Biochemist: The target is a bacterial PemK-like protein: MKNAGDVVLMPFPFTNLESSKKRPVLLLRKLDNSHDDWLVCMISSQLRQLDPDLDWVLSDSDPEFNNSGLKTSSVFRLSRIAVLDGSLLIGKLGEIPENQLSSLRHRIAD

The starting nanobody, numbered sequentially rather than by an antibody scheme, is: DVQLQASGGGSVQAGGSLRLSCVASQNILTFNSMGWYRQVPGSQRERVALIASDVIKYAGSVEGRFTISRDNAKNSIYLQMNNLKPEDSAVYYCRAAGSRIYWGQGTQVTVSS

This is the structural model for those sequences.
Amino acid sequence: MKNAGDVVLMPFPFTNLESSKKRPVLLLRKLDNSHDDWLVCMISSQLRQLDPDLDWVLSDSDPEFNNSGLKTSSVFRLSRIAVLDGSLLIGKLGEIPENQLSSLRHRIAD
Amino acid sequence: DVQLQASGGGSVQAGGSLRLSCVASQNILTFNSMGWYRQVPGSQRERVALIASDVIKYAGSVEGRFTISRDNAKNSIYLQMNNLKPEDSAVYYCRAAGSRIYWGQGTQVTVSS
Repeated sequence: MKNAGDVVLMPFPFTNLESSKKRPVLLLRKLDNSHDDWLVCMISSQLRQLDPDLDWVLSDSDPEFNNSGLKTSSVFRLSRIAVLDGSLLIGKLGEIPENQLSSLRHRIAD
Repeated sequence: DVQLQASGGGSVQAGGSLRLSCVASQNILTFNSMGWYRQVPGSQRERVALIASDVIKYAGSVEGRFTISRDNAKNSIYLQMNNLKPEDSAVYYCRAAGSRIYWGQGTQVTVSS
């Protein structure tokens, strides 16, 4: 089942609908509608083009890294959020702690 | 601002076919997904078909009868509806999802028994 705070694999949703690549995303919040729509942010191993005010870096040396299911230090791009249909979920990689999720959701509410 | 214009609805007898069209005001490759939803009075909109990258999904009640397709050059998606049944009668809406959800105006489909 999908939960906010899950790190999941989804079709590459942000650059080209014709792309077949799959990318990790963070599920931020299920939208308050009758559909399976989720607010998500893109996760990238490319640490360039970091938005220093919004983006969050999870280092592979951080204690919460192991539960994330990510393979290397990664950027959670809170500067690039989107709505995705939850039926597109390919698989769960891991999760982030609830206190971290709450911090990130507060950051984008500002 | 994104505009979605749906068309192609009408009245047909059971067993008939209709083709719905949805034209977006911008390049549809910038959306994460597009799809068709339908609504009968007194009910919530239900998803009928979804297209995202190379993934296509259908509601079970229409699988095998409906086909979603995309024409990127025309910024359009389509819904070919074959072997229509009275329970397919509804207002059909085009939807696109990107940084937010965009809805088109509905087009009425009426299937007579």

Where does it sit?

Structural biologist: Against the target's strand around Val83 and Asp85, the adjoining helix carrying Ser87 and Leu88, and nearby Pro11, His35 and Asp37. The structures are predictions, and each binding outcome comes from scoring their interfaces, without any measurement.

Biochemist: What happens when the nanobody takes V55I in CDR2 and S99D in CDR3?

Structural biologist: Predicted binding is improved, making this the running best. Ile55 keeps valine's packing against target Pro11 and Leu88, perhaps filling that nonpolar spot better. Position 99 still only grazes the target's strand. Neither change is tested alone.

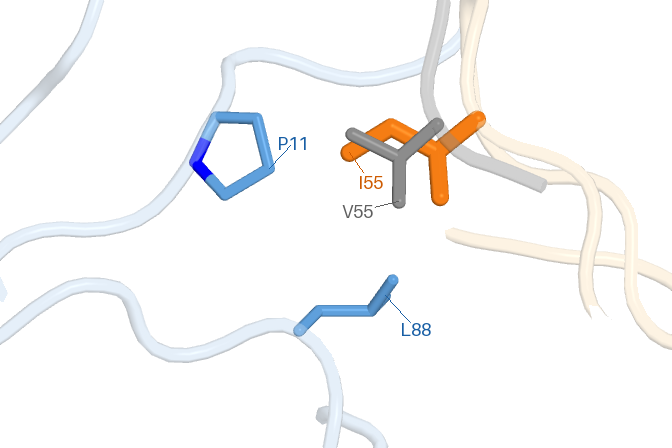
V55I beside Pro11 and Leu88, with the old side chain gray, the new orange and target residues blue. Throughout, dashed lines are the polar contacts of just the one model drawn; some don't hold up in repeat predictions, and the text doesn't count them.

Biochemist: And N32I in CDR1 with A52I?

Structural biologist: That is a large predicted loss, with no reliable placement. In the running best, Asn32 hydrogen-bonds to the target's Val83 backbone and Ala52 rests against its Leu88. Isoleucine cannot make that side-chain bond and might crowd position 52, but either could be responsible.

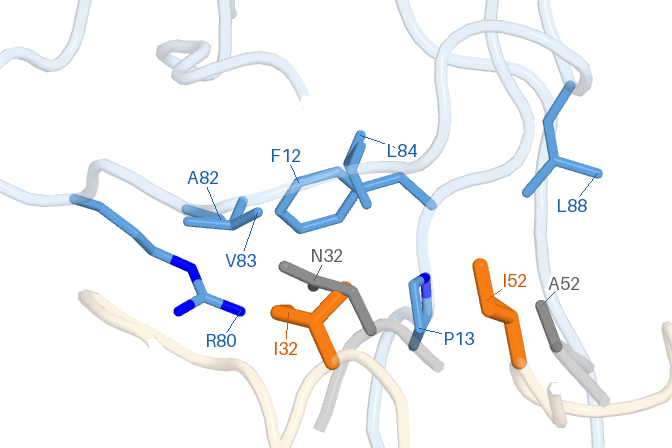
N32I and A52I near target Val83, Leu84 and Leu88.

Biochemist: What about G98R in CDR3?

Structural biologist: Predicted binding is essentially unchanged. The hydrogen bond to target Val83 joins two backbones, so arginine preserves it. Elsewhere, binder Arg45 gains a backbone hydrogen bond to target His35, while Ala52 loses its packing. Gly98 stays.

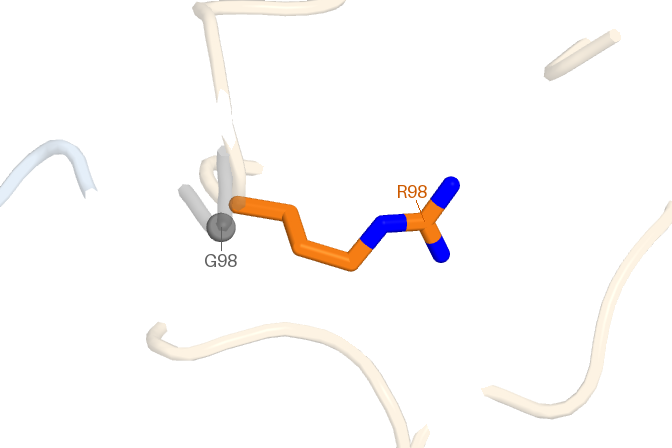
G98R, with no target residue close enough to draw.

Biochemist: How does I55L compare?

Structural biologist: It is inferior by the score. Leucine still meets target Leu88 but loses Pro11. The two side chains are equal in size, so isoleucine's branch near the backbone probably suits this spot better.

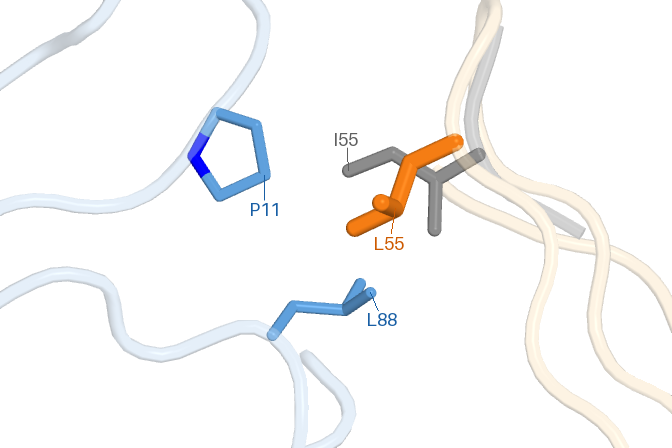
I55L beside target Pro11 and Leu88.

Biochemist: And L50F, also in CDR2?

Structural biologist: It is predicted to impair binding severely. Leu50 lies against target Asp85 and Leu88, whereas the phenylalanine variant has no dependable pose. A rigid ring may be too bulky there.

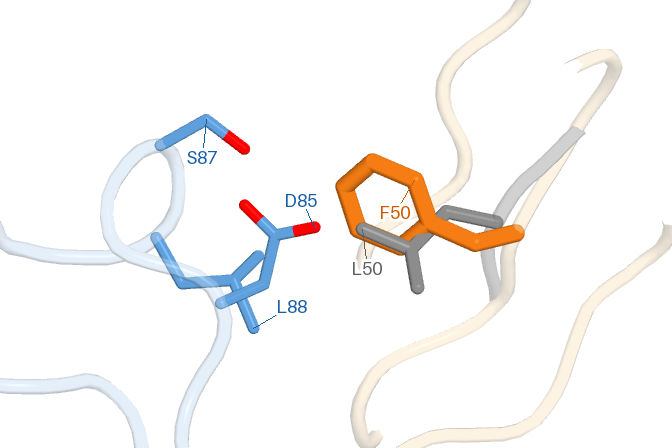
L50F laid onto the earlier pose, near target Asp85, Ser87 and Leu88.

Biochemist: Suppose S33V comes with L50Q?

Structural biologist: Predicted binding is greatly reduced, and the placement is uncertain. Ser33 has no steady target contact to lose. Glutamine puts a polar amide where leucine meets target Leu88, a plausible cost, though S33V may contribute.

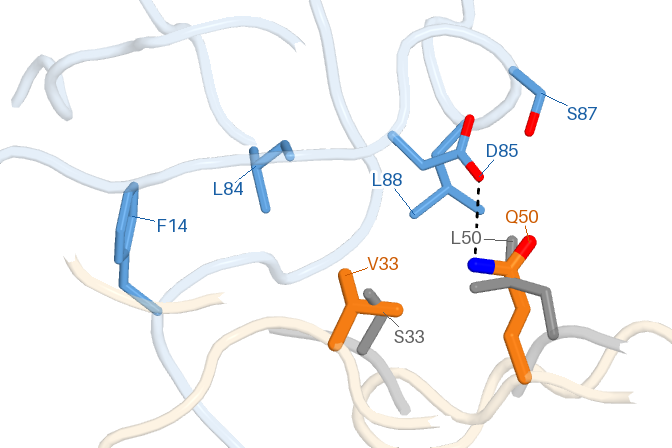
L50Q and S33V near target Phe14, Asp85 and Leu88.

Biochemist: What of L50Q with A52M and D99L?

Structural biologist: This is far inferior by the score, again without a trustworthy pose. Both Leu50 and Ala52 normally pack against target Leu88, so disturbing that patch seems likelier to matter than replacing peripheral Asp99.

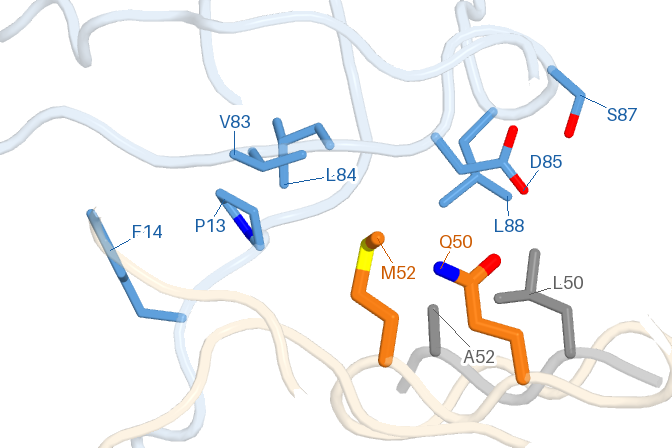
A52M and L50Q near target Pro13, Asp85 and Leu88.

Biochemist: What does A97T do in CDR3?

Structural biologist: It leaves predicted binding about the same. Threonine, still fairly small, packs against target Val83 as alanine does. The running best keeps Ala97.

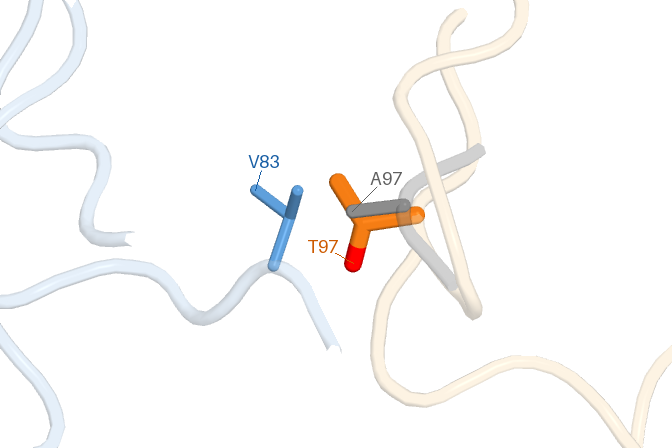
A97T beside target Val83.

Biochemist: And N32M, L50R and I101K together?

Structural biologist: They bring a heavy predicted loss and no credible pose. Asn32's hydrogen-bonding amide goes, and charges replace both Leu50 and Ile101, which packs against target Leu31, Asp37 and Val83. Nearby aspartates might seem inviting, but charge probably suits the nonpolar neighbors poorly. The effects cannot be separated.

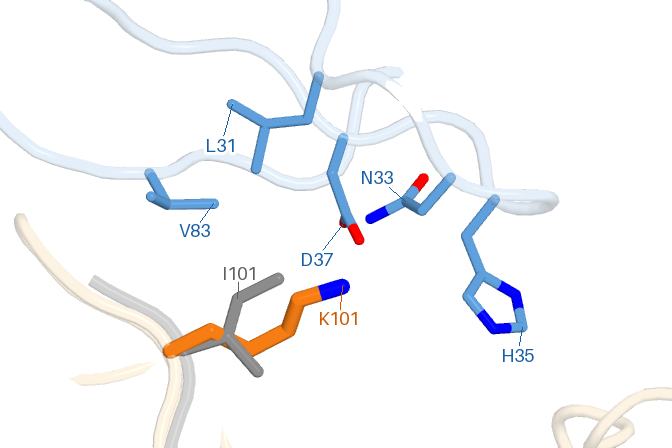
I101K laid onto the earlier pose, near target Leu31, Asp37 and Val83.

Biochemist: How about D54E in CDR2 with D99M?

Structural biologist: Predicted binding is reduced. Asp54 hydrogen-bonds to target Ser20, while the longer glutamate only brushes target Leu17. Methionine, like aspartate, makes little contact from position 99. Either change could carry the cost.

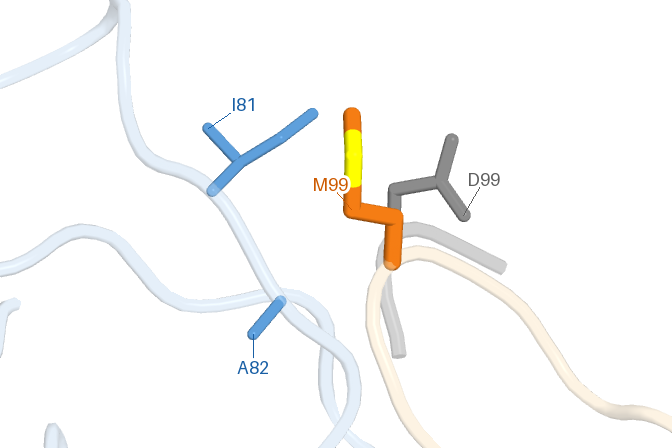
D99M near target Ile81 and Ala82.

Biochemist: And D54R alone?

Structural biologist: The score is about level, so Asp54 stays. Arginine gives up the hydrogen bond and merely skims target Leu17, Glu18 and Ser20. That bond therefore looks dispensable, and its loss is a weak explanation for the previous variant.

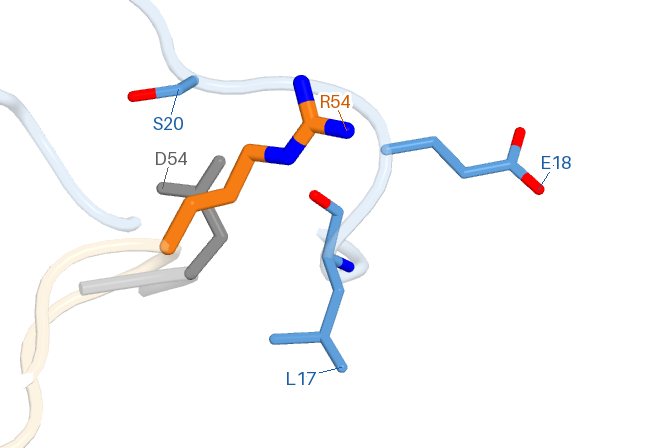
D54R near target Leu17, Glu18 and Ser20.

Biochemist: What follows from F31S in CDR1 with I101N?

Structural biologist: Predicted binding is sharply reduced, with no reliable placement. Asparagine replaces the nonpolar side chain lying against target Leu31 and Val83. Phe31 has no steady target contact, but that does not clear F31S.

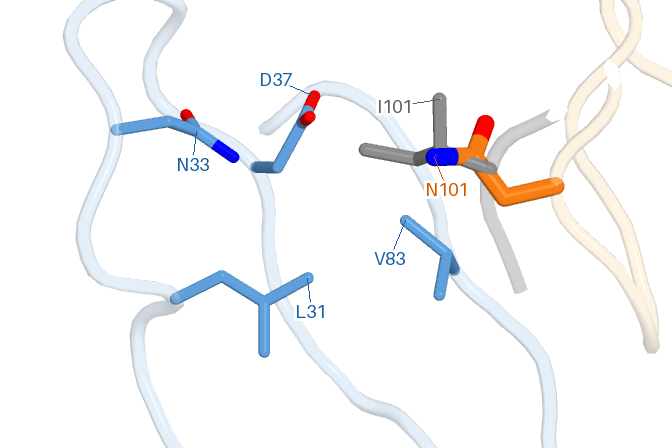
I101N near target Leu31, Asp37 and Val83.

Biochemist: What if L29G joins A97T and G98R?

Structural biologist: The combination is a predicted gain and becomes the running best. Thr97 now hydrogen-bonds to the backbone of target Val83 as well as packing against it, and Arg98 keeps its backbone bond. Asn32's bond and Ile101's packing with Val83 disappear. Gly29 just brushes target Asn16, where leucine had no steady contact. Both CDR3 changes are neutral singly, so the gain may come from glycine reshaping CDR1 or from the changes cooperating.

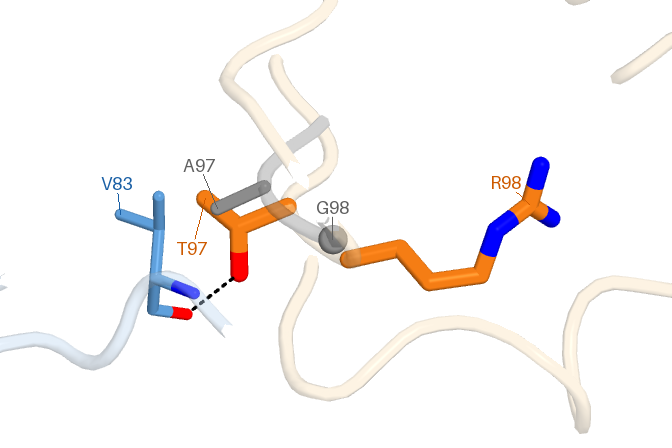
G98R and A97T beside target Val83.

Biochemist: And F31S by itself on that design?

Structural biologist: It is predicted to impair binding greatly, leaving the pose uncertain. Phe31 only grazes target Pro13, so contacts do not explain this; the ring may support CDR1's shape. The earlier paired loss thus cannot be pinned on I101N.

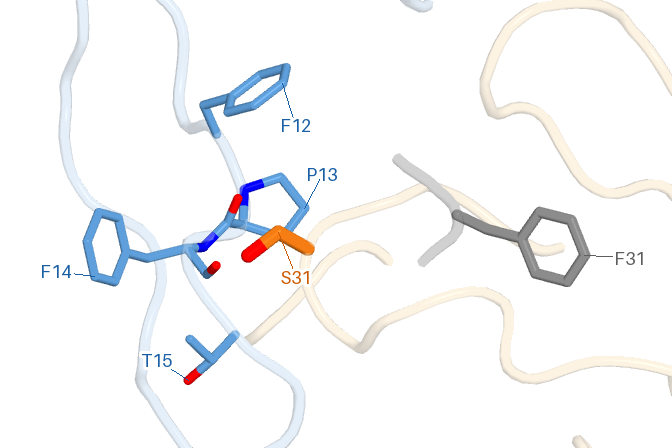
F31S laid onto the earlier pose, near target Phe12, Pro13 and Phe14.

Biochemist: How does N32F with D99T fare?

Structural biologist: Predicted binding is practically unchanged, and neither is kept. Asn32 packs against target Leu84; phenylalanine adds Phe12, Pro13 and Ala82. Binder Ile101 regains target Val83, and position 99 stays marginal. More contact need not mean a better score.

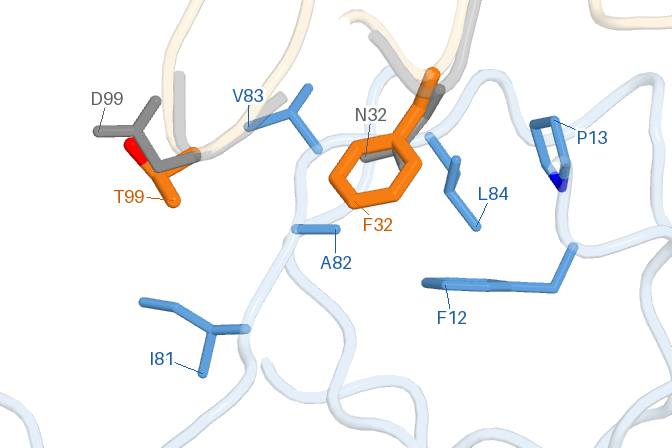
N32F and D99T near target Phe12, Pro13, Ala82 and Leu84.

Biochemist: And N32I alone?

Structural biologist: It is superior by the score and becomes the running best. Position 32 trades target Leu84 for Phe12, a natural partner for a nonpolar side chain. Ile101 regains target Val83, while Asp54 loses its bond to target Ser20. The earlier loss with N32I may reflect A52I, or Asn32 then still having a hydrogen bond to lose.

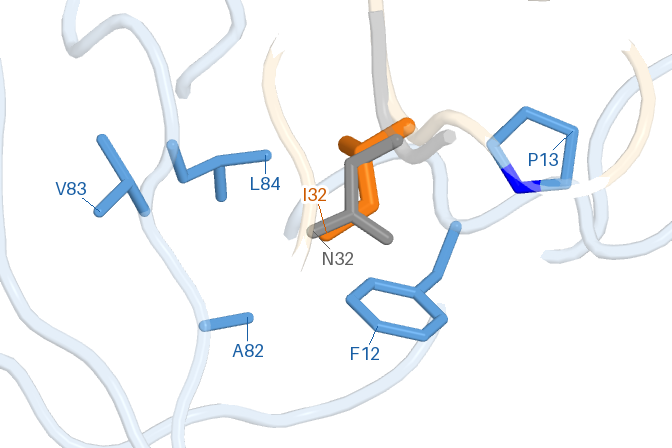
N32I near target Phe12, Pro13 and Leu84.

Biochemist: What about S53D, D54W and I55V in CDR2?

Structural biologist: Together they are predicted to impair binding. Trp54 packs against target Met10, Pro11, Pro13 and Leu88, where aspartate makes only glancing loop contacts. However, position 53 loosens from target Pro13, and Val55 loses Pro11 and scarcely reaches Leu88. The tryptophan may displace its neighbors, though no change is isolated.

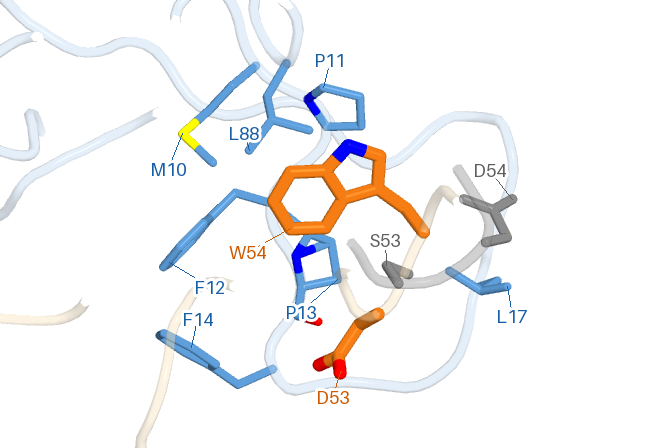
D54W and S53D near target Met10, Pro11, Pro13 and Leu88.

Biochemist: And R95S in CDR3?

Structural biologist: The predicted loss is large. Arg95 forms a salt bridge with target Asp37, whereas short, uncharged serine makes no steady contact. That charge pair appears to be an anchor.

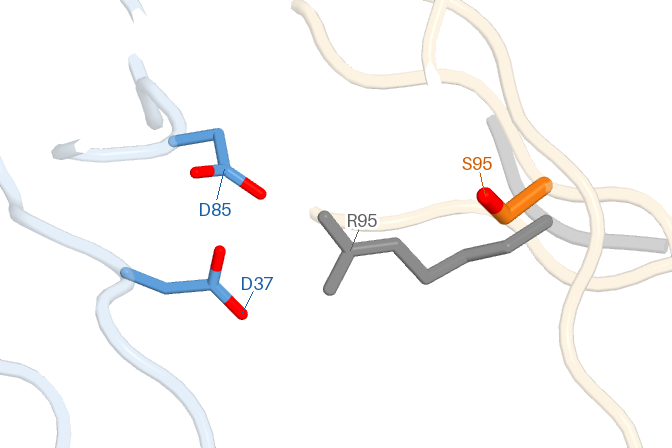
R95S near target Asp37 and Asp85.

Biochemist: What does T97Y give?

Structural biologist: Predicted binding is strongly reduced, without a dependable pose. Threonine both packs against target Val83 and bonds to its backbone. Since alanine is tolerated here earlier, tyrosine's bulk is a likelier problem than losing that bond.

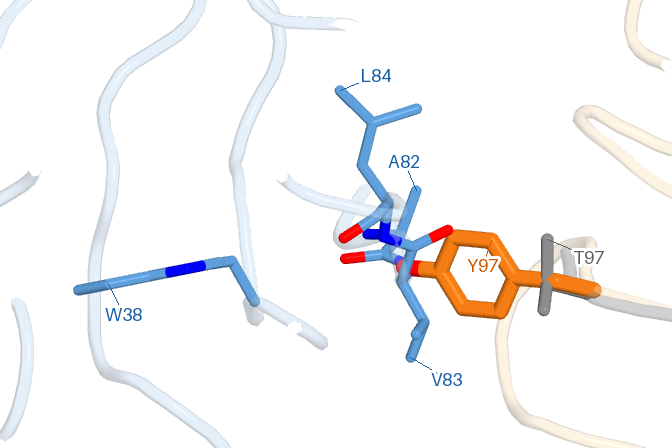
T97Y laid onto the earlier pose, near target Trp38, Val83 and Leu84.

Biochemist: Which design is best overall?

Structural biologist: The one carrying L29G, N32I, V55I, A97T, G98R and S99D. It is far superior to the start by the score, with a confidently predicted interface: DVQLQASGGGSVQAGGSLRLSCVASQNIGTFISMGWYRQVPGSQRERVALIASDIIKYAGSVEGRFTISRDNAKNSIYLQMNNLKPEDSAVYYCRATRDRIYWGQGTQVTVSS

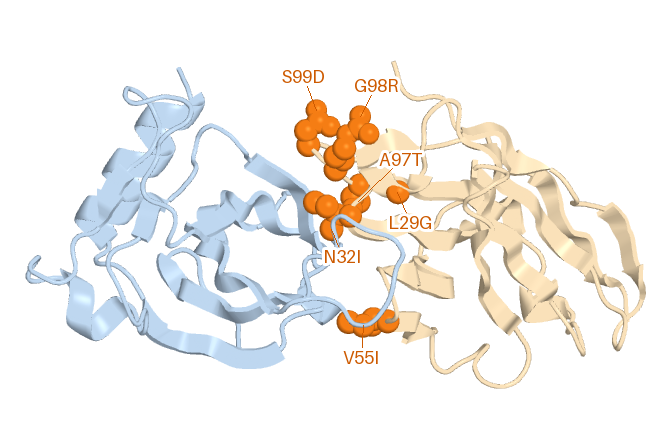
The final complex, target pale blue and binder pale orange, with changed side chains as orange spheres.

Biochemist: So what does this target want from a binder?

Structural biologist: The predictions favor closely fitted nonpolar side chains: Leu50, Ala52 and Ile55 around target Leu88, with Ile55 also reaching Pro11, and Ile32 against target Phe12. Target Val83 takes packing from Thr97 and Ile101, plus hydrogen bonds from Thr97 and the backbone at 98.

They also favor positive charge facing the target's aspartates, above all Arg95 to Asp37. Framework Arg47 pairs with target Asp85, and Tyr37, Gln44 and Arg45 meet target Ser34 and His35, although these positions are never varied.

Positions 54 and 98 accept arginine without predicted cost, and 99 stays peripheral. The predictions argue against aromatic bulk at 50 or 97, leucine at 55, and serine in place of Arg95 or Phe31. Polar or charged replacements at 50 and 101 also look unfavorable, but appear only alongside other changes.